The target is a cupin domain-containing protein from Ditylenchus destructor.

Target sequence: MTIRGTGEEAYDNFAMSVQYNPFDSVTTAFSMPIMNVPGKNITSLLVDYPPGEKAPAHRHGSAFVICYVLSGELRSQMEGEPARIYKKGEHFIEAPGAHHLIAENASQDQNCKVLAVIIHDTSEENVVEYD

Starting nanobody, numbered sequentially along the chain: QVQLQESGGGLVQAGGSLKLSCTASGLTSNINAMGWFRQIARKKREFVASIRLYSGITNYLDSVKGRFIISRDDAKNTLYLQMNSLKPEDTAVYYCAANAWFGGFSRADKINYWGQGTQVTVSS

Predicted complex (target, then binder):
Amino acid sequence: MTIRGTGEEAYDNFAMSVQYNPFDSVTTAFSMPIMNVPGKNITSLLVDYPPGEKAPAHRHGSAFVICYVLSGELRSQMEGEPARIYKKGEHFIEAPGAHHLIAENASQDQNCKVLAVIIHDTSEENVVEYD
Amino acid sequence: QVQLQESGGGLVQAGGSLKLSCTASGLTSNINAMGWFRQIARKKREFVASIRLYSGITNYLDSVKGRFIISRDDAKNTLYLQMNSLKPEDTAVYYCAANAWFGGFSRADKINYWGQGTQVTVSS
Repeated sequence: MTIRGTGEEAYDNFAMSVQYNPFDSVTTAFSMPIMNVPGKNITSLLVDYPPGEKAPAHRHGSAFVICYVLSGELRSQMEGEPARIYKKGEHFIEAPGAHHLIAENASQDQNCKVLAVIIHDTSEENVVEYD
Repeated sequence: QVQLQESGGGLVQAGGSLKLSCTASGLTSNINAMGWFRQIARKKREFVASIRLYSGITNYLDSVKGRFIISRDDAKNTLYLQMNSLKPEDTAVYYCAANAWFGGFSRADKINYWGQGTQVTVSS
């Protein structure tokens, strides 16, 4: 394993240090300009999926999204791809313009938490479009 | 268009109870939480209680926990707040609120939809 790990260990440690807001399904962990990529921001969301929780179908406009499962299991489907269950330490992407059809807790009795990392234009404050 | 209408406010003696209702119309699938805020006089609206619409998880302001009960009747698109053991400090305008999935519910300035408010007055 590299000194930064394969991503799983580093992201697990990061998630353990971030404050969780139990009132909201989505909490902003951080948001900032990408210092070496002018015109782009990076925004990180902590997304909480207790049993029964699901996100509505959506797009992120022109943003690029990386979703990393911090705990539990997420059922996810991008339009044009089969649904899949992602487990702790696994990730998937939402390409610019992609339609995220399904995002829901795959378990009936375990919590699921996801880190969503969004790279977007600095001018885009609401990088979510609902159906 | 999401529209929220509160009812059930009024005047009650300390120690009494009231049940607030919030009838919702136009809810879309991206609305994932509903709840109650209150505004005391000229202060900021403060969170009182919430319920996540898909998972059913509830949260409460510490000072009302155990006295207030949030609930929902999905068939009637109606949110309730049962307020028991009322105190004079519960006197406020109570607002129904609804929020989309990627919005926050813990801060009033992030709420997508508000009702008109209903006055609750608790006399000593």

None of these binders has been made or assayed, so all structures and binding outcomes are computed predictions.

The first candidate carries N59→G in CDR2, where the asparagine rests against target F23. This variant is predicted to bind more tightly than its parent sequence, the starting nanobody. Glycine only grazes F23 and binder S106 stops packing there, while binder R52 gains a hydrogen bond to the backbone of target D48. Glycine may let CDR2 settle more favorably. This candidate becomes the parent sequence.

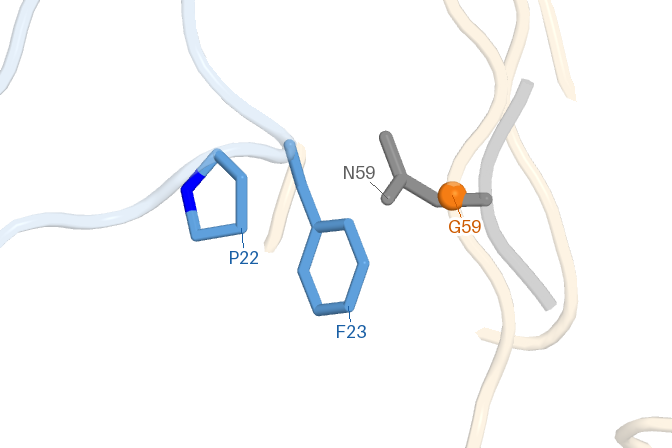
N59→G is shown beside target P22 and F23, with the old side chain gray, the new residue orange and target residues blue. In every panel, a dashed line is a polar contact in that particular model; only those that persist from model to model count as bonds in the text.

The next candidate combines R52→T and G104→Q. Binder R52 forms a salt bridge with target D48 and hydrogen bonds to the target backbone at P22, D24 and D48; G104, in CDR3, only brushes D24. Predicted affinity stands far below that of the parent sequence. No reliable bound structure emerges. Losing the arginine's network is a plausible cause, though the two mutations are not separated here.

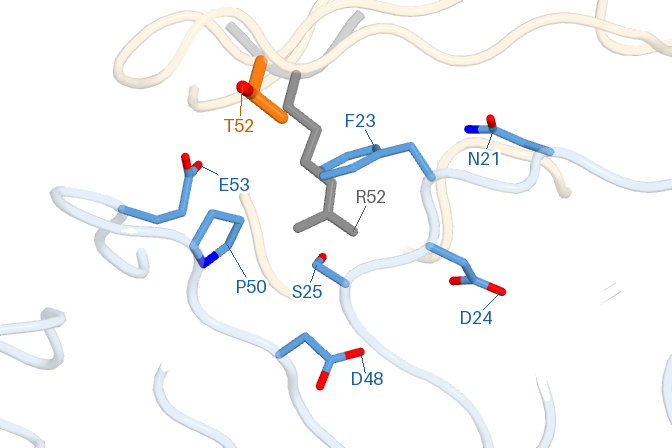
R52→T is shown among target F23, D24, S25, D48 and E53.

I57→K replaces a CDR2 isoleucine that lies against target P50. The variant is predicted to bind better. Lysine keeps that contact and adds a salt bridge to target D48, while binder R52 gains a salt bridge to target E53 and a hydrogen bond to target S25. Lysine probably suits this spot because its carbon chain can cover the proline while its charged tip reaches the acid. The mutation is carried forward.

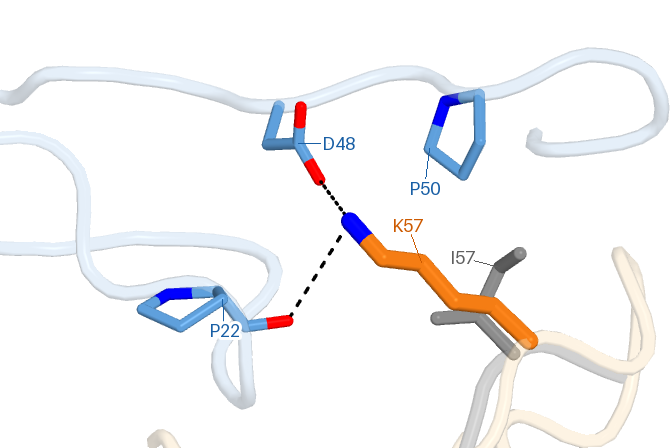
I57→K is shown with target P22, D48 and P50.

W101→F and S106→T come together in CDR3. Binder W101 nestles among target S25, V26, V47, Y49, K54, A55 and P56, hydrogen bonding to E53 and the K54 backbone; binder S106 hydrogen bonds to target N21 and D24. The predicted effect on binding is an improvement. F101 fills the same pocket and bonds through its backbone to S25. T106 keeps the serine's bonds and adds packing against target N21, F23 and D24, while binder R52 loses its bond to S25. Either the smaller ring or the extra methyl group could improve the fit, and both mutations are kept.

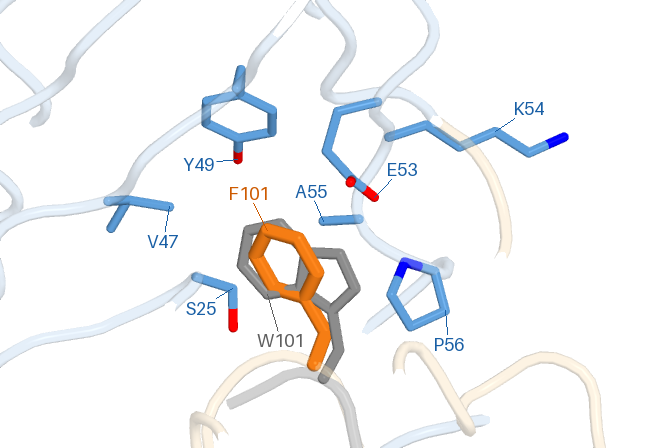
W101→F is shown among target S25, V47, Y49 and E53 through P56.

S50→R changes a CDR2 serine with no consistent target contact. Modelled engagement of the target wanes sharply, and the parent sequence stays. The variant cannot be placed with confidence; perhaps arginine is too bulky for this position.

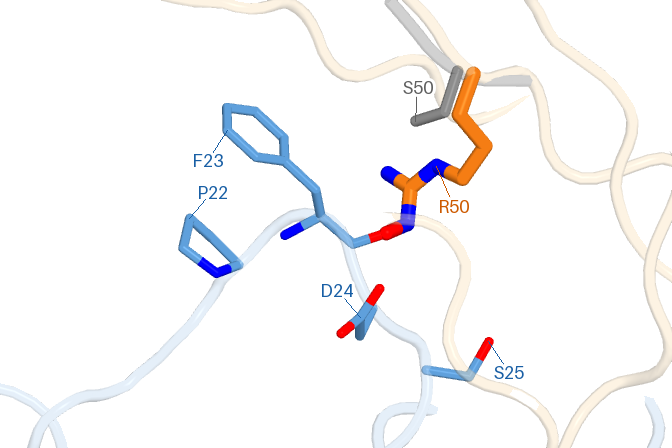
S50→R is shown near target P22, F23, D24 and S25.

Y54→W and G59→R alter a binder tyrosine that leans on target K54 and the glycine beside target F23. Relative to the parent sequence, this candidate is expected to bind far worse. Its contacts are uncertain. Both residues grow, so crowding at either site is possible.

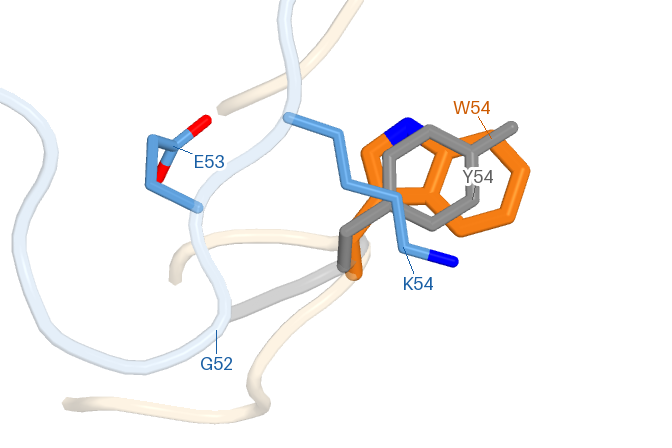
Y54→W is shown with target G52, E53 and K54.

K57→L replaces the binder lysine that pairs with target D48, lies against P50 and hydrogen bonds to the P22 backbone. This variant is predicted to bind less tightly than the parent sequence. Leucine retains only the P50 contact, much like the original isoleucine. Both comparisons suggest that the charged tip supplies something a purely hydrophobic side chain cannot, and lysine stays.

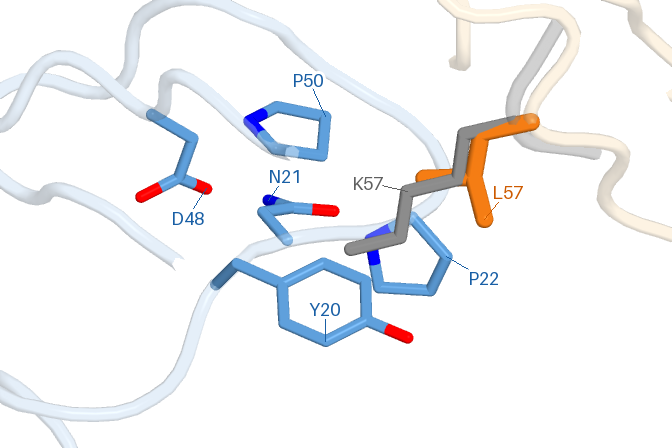
K57→L is shown near target P22, D48 and P50.

N32→R is paired with G59→E. N32, in CDR1, hydrogen bonds to target E53, and binder G59 skims target F23. Computed affinity falls far below that of the parent sequence, with no dependable binding arrangement. Arginine might look like a natural partner for E53, but its length could be awkward, or the glutamate at 59 could be responsible.

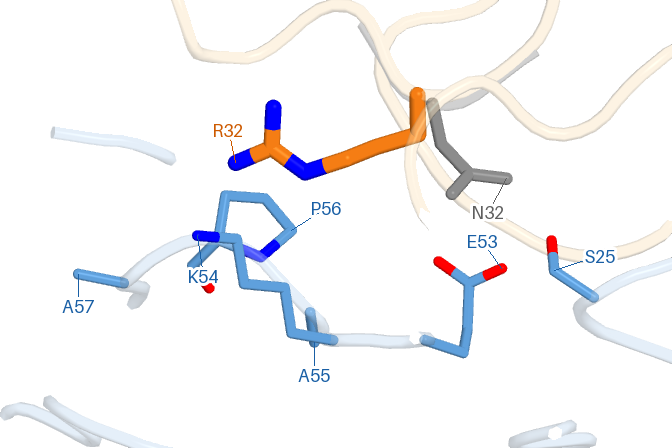
N32→R is overlaid on the parent complex near target S25, E53, K54 and P56.

Y54→K puts a lysine in place of the binder ring that contacts the target's own K54. The variant is predicted to bind much worse. Its bound position is unresolved, but giving up aromatic packing and bringing two positive charges together could both be costly.

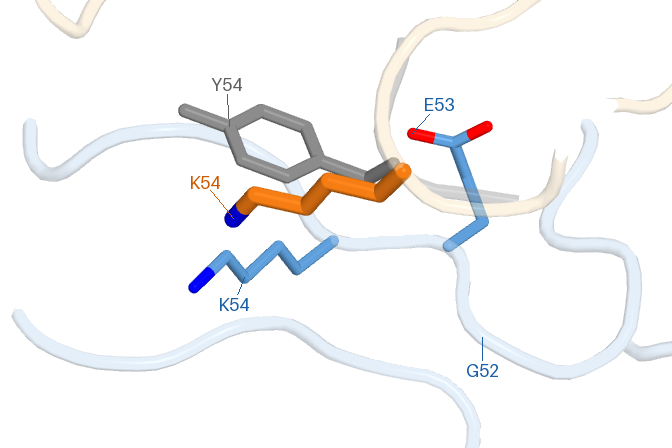
Y54→K is overlaid on the parent complex beside target G52, E53 and K54.

R52→S shortens the binder arginine that now forms salt bridges with target D48 and E53, bonds to the D48 backbone and contacts S25 and P50. The predicted effect is a large reduction in binding, and no convincing complex forms. This single mutation isolates the arginine's importance. Serine, like threonine earlier, presumably lacks the reach and charge to link the two acids.

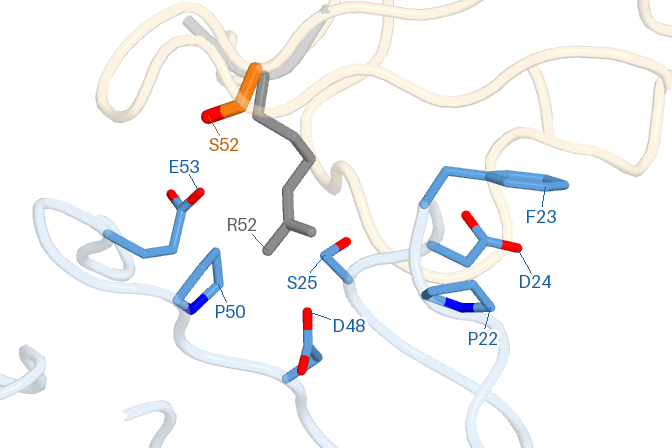
R52→S is overlaid on the parent complex among target S25, D48, P50 and E53.

G59→Y and G103→Y replace two binder glycines, the first just reaching target F23 and the second making no lasting target contact. Predicted engagement drops steeply. There are no trustworthy new contacts to inspect, but either ring might crowd its neighbors or disturb a backbone shape that glycine permits.

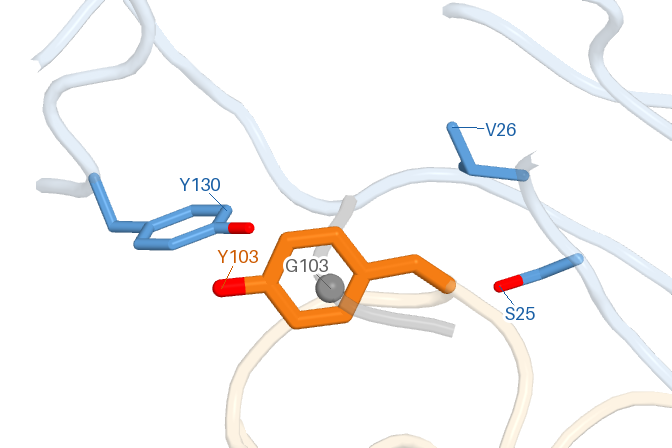
G103→Y is overlaid on the parent complex near target S25, V26 and Y130.

S55→H changes a CDR2 serine that fits against target P50, G52 and E53 and hydrogen bonds to E53. Relative to the parent sequence, it is expected to bind far worse. Histidine keeps those contacts, but the binder shifts. Despite new contacts with target F23 and S25, binder K57 loses its salt bridge to target D48, and binder R52 loses its hold on P50 and the D48 backbone. The larger residue seems to be accommodated at its neighbors' expense.

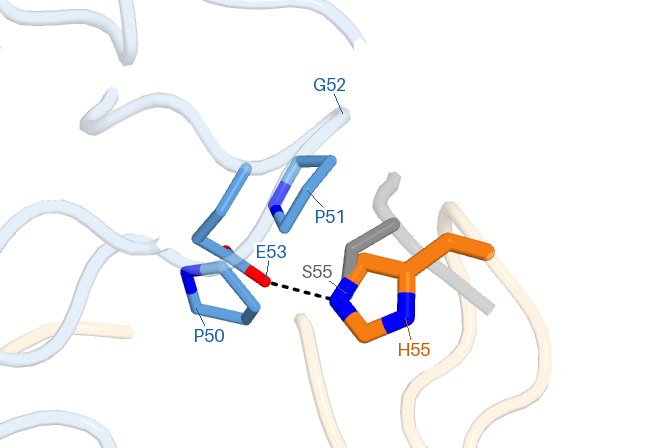
S55→H is shown against target P50, P51, G52 and E53.

G59→P substitutes proline for the binder glycine at the edge of target F23. This variant is predicted to bind far less tightly than the parent sequence and has no well-defined placement. Proline restricts the backbone and removes an amide hydrogen, so it may prevent a conformation open to both glycine and asparagine.

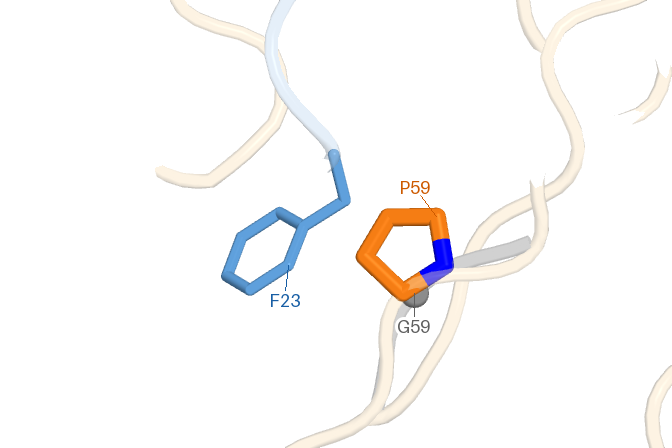
G59→P is overlaid on the parent complex beside target F23.

Y54→F accompanies F102→A. Binder Y54 touches target K54, while binder F102 sits among target A55, H58, V128 and Y130 and bonds through its backbone to Y130. Predicted affinity stands far below that of the parent sequence, and the bound structure is uncertain. Removing the well-packed ring at 102 looks the likelier cause, but the missing hydroxyl at 54 cannot be excluded.

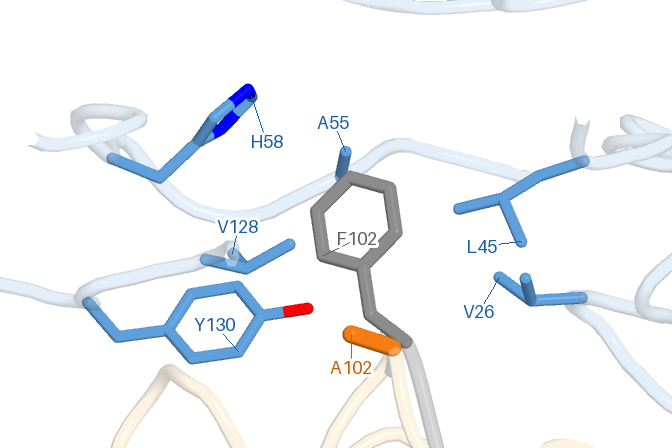
F102→A is shown among target A55, H58, V128 and Y130.

Y54→L and S55→Y change adjacent binder residues, which contact target K54 and the target's P50, G52 and E53, respectively. The variant is predicted to bind much worse, without a credible docking arrangement. Tyrosine may be too large at 55, as histidine appears to be, and losing the ring at 54 may also matter.

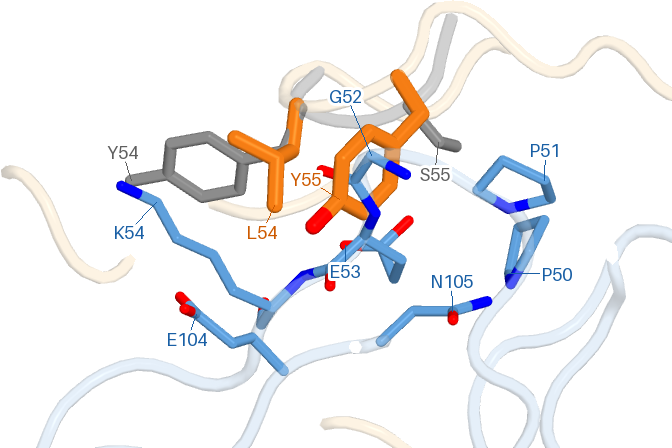
Y54→L and S55→Y are overlaid on the parent complex beside target P50 through K54.

N30→I replaces a CDR1 asparagine lying against target P56 and Y130. The computed effect on binding is a large reduction, so the parent sequence again stays. No secure placement is found. Those neighbors could plausibly welcome a hydrophobic residue, so the contacts do not explain this result.

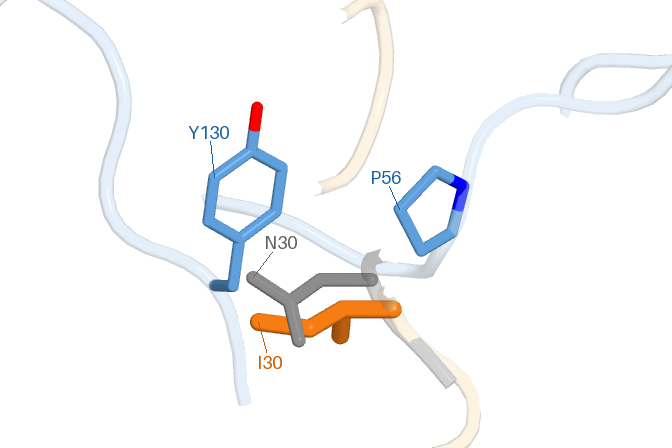
N30→I is overlaid on the parent complex near target P56 and Y130.

S50→G and T58→I alter two CDR2 residues that have no persistent contact with the target. Predicted engagement strengthens. Both new residues only graze target F23, but binder R52 and K57 now pack against it. The gain comes even though binder K57 approaches the like-charged target K113 and binder T106 loses its bond to target N21. An indirect adjustment around F23 seems likely, though neither mutation can be credited alone. Both enter the parent sequence.

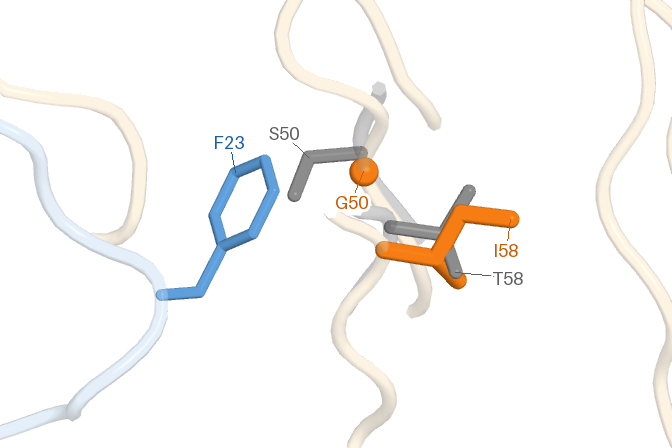
S50→G and T58→I are shown with target F23.

I58→E comes with F105→K. Binder I58 lightly touches target F23, while binder F105 packs against that ring and bonds through its backbone to target D24. Relative to the parent sequence, the candidate is expected to bind worse. The binder shifts, leaving E58 brushing target Y20 and P22 and K105 against target N126, and binder R52 loses its bonds to the backbone of F23 and D48. Charged residues may disrupt the nonpolar surroundings of F23, with each mutation's share unknown. Neither is kept.

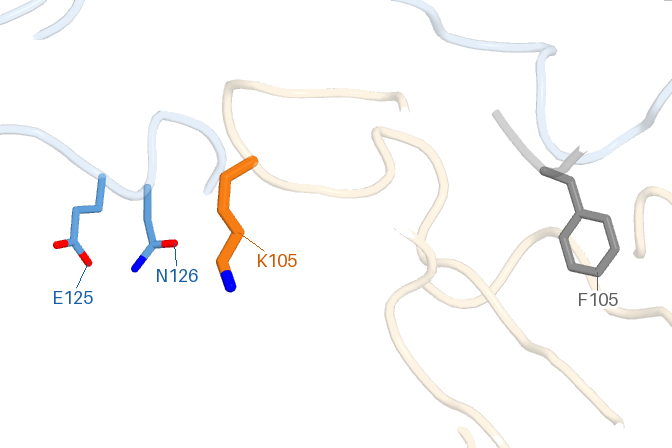
F105→K is shown near target E125 and N126, with the parent binder overlaid on the new arrangement.

The best design overall carries S50→G, I57→K, T58→I, N59→G, W101→F and S106→T, and is predicted to bind far better than the starting nanobody.

Its sequence is: QVQLQESGGGLVQAGGSLKLSCTASGLTSNINAMGWFRQIARKKREFVAGIRLYSGKIGYLDSVKGRFIISRDDAKNTLYLQMNSLKPEDTAVYYCAANAFFGGFTRADKINYWGQGTQVTVSS

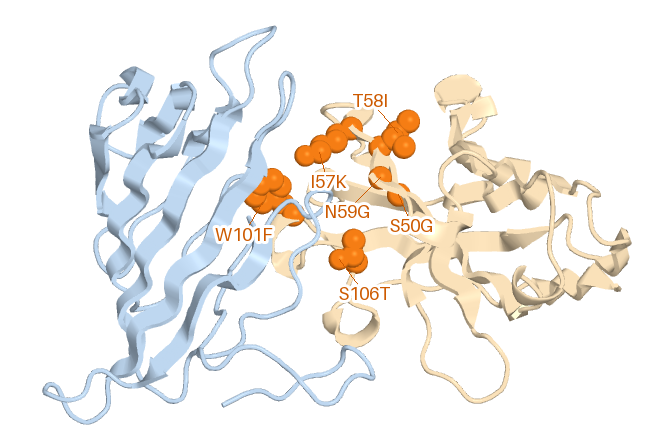
The final complex is shown with the target pale blue, the binder pale orange and side chains that differ from the start as orange spheres.

For this target, the predictions favor long, positive side chains in CDR2: R52 to span target D48 and E53, and K57 to reach D48 while covering P50. In CDR3 they favor aromatic packing, with F101 in the pocket around target V47 and Y49, F102 beside target H58 and Y130, and F105 on target F23. A small hydroxyl-bearing residue at binder 106 hydrogen bonds to target D24. The CDR3 preferences are less certain, since they rest on contacts and paired mutations.

Around these anchors, the predictions favor small binder residues at 50, 55 and 59, and keeping N30 and Y54. They argue against shortening R52, removing the charge at 57, adding bulk at 50 or 55, or placing proline at 59. Paired mutations also caution against large residues at 59 and charges at 58 and 105, around target F23.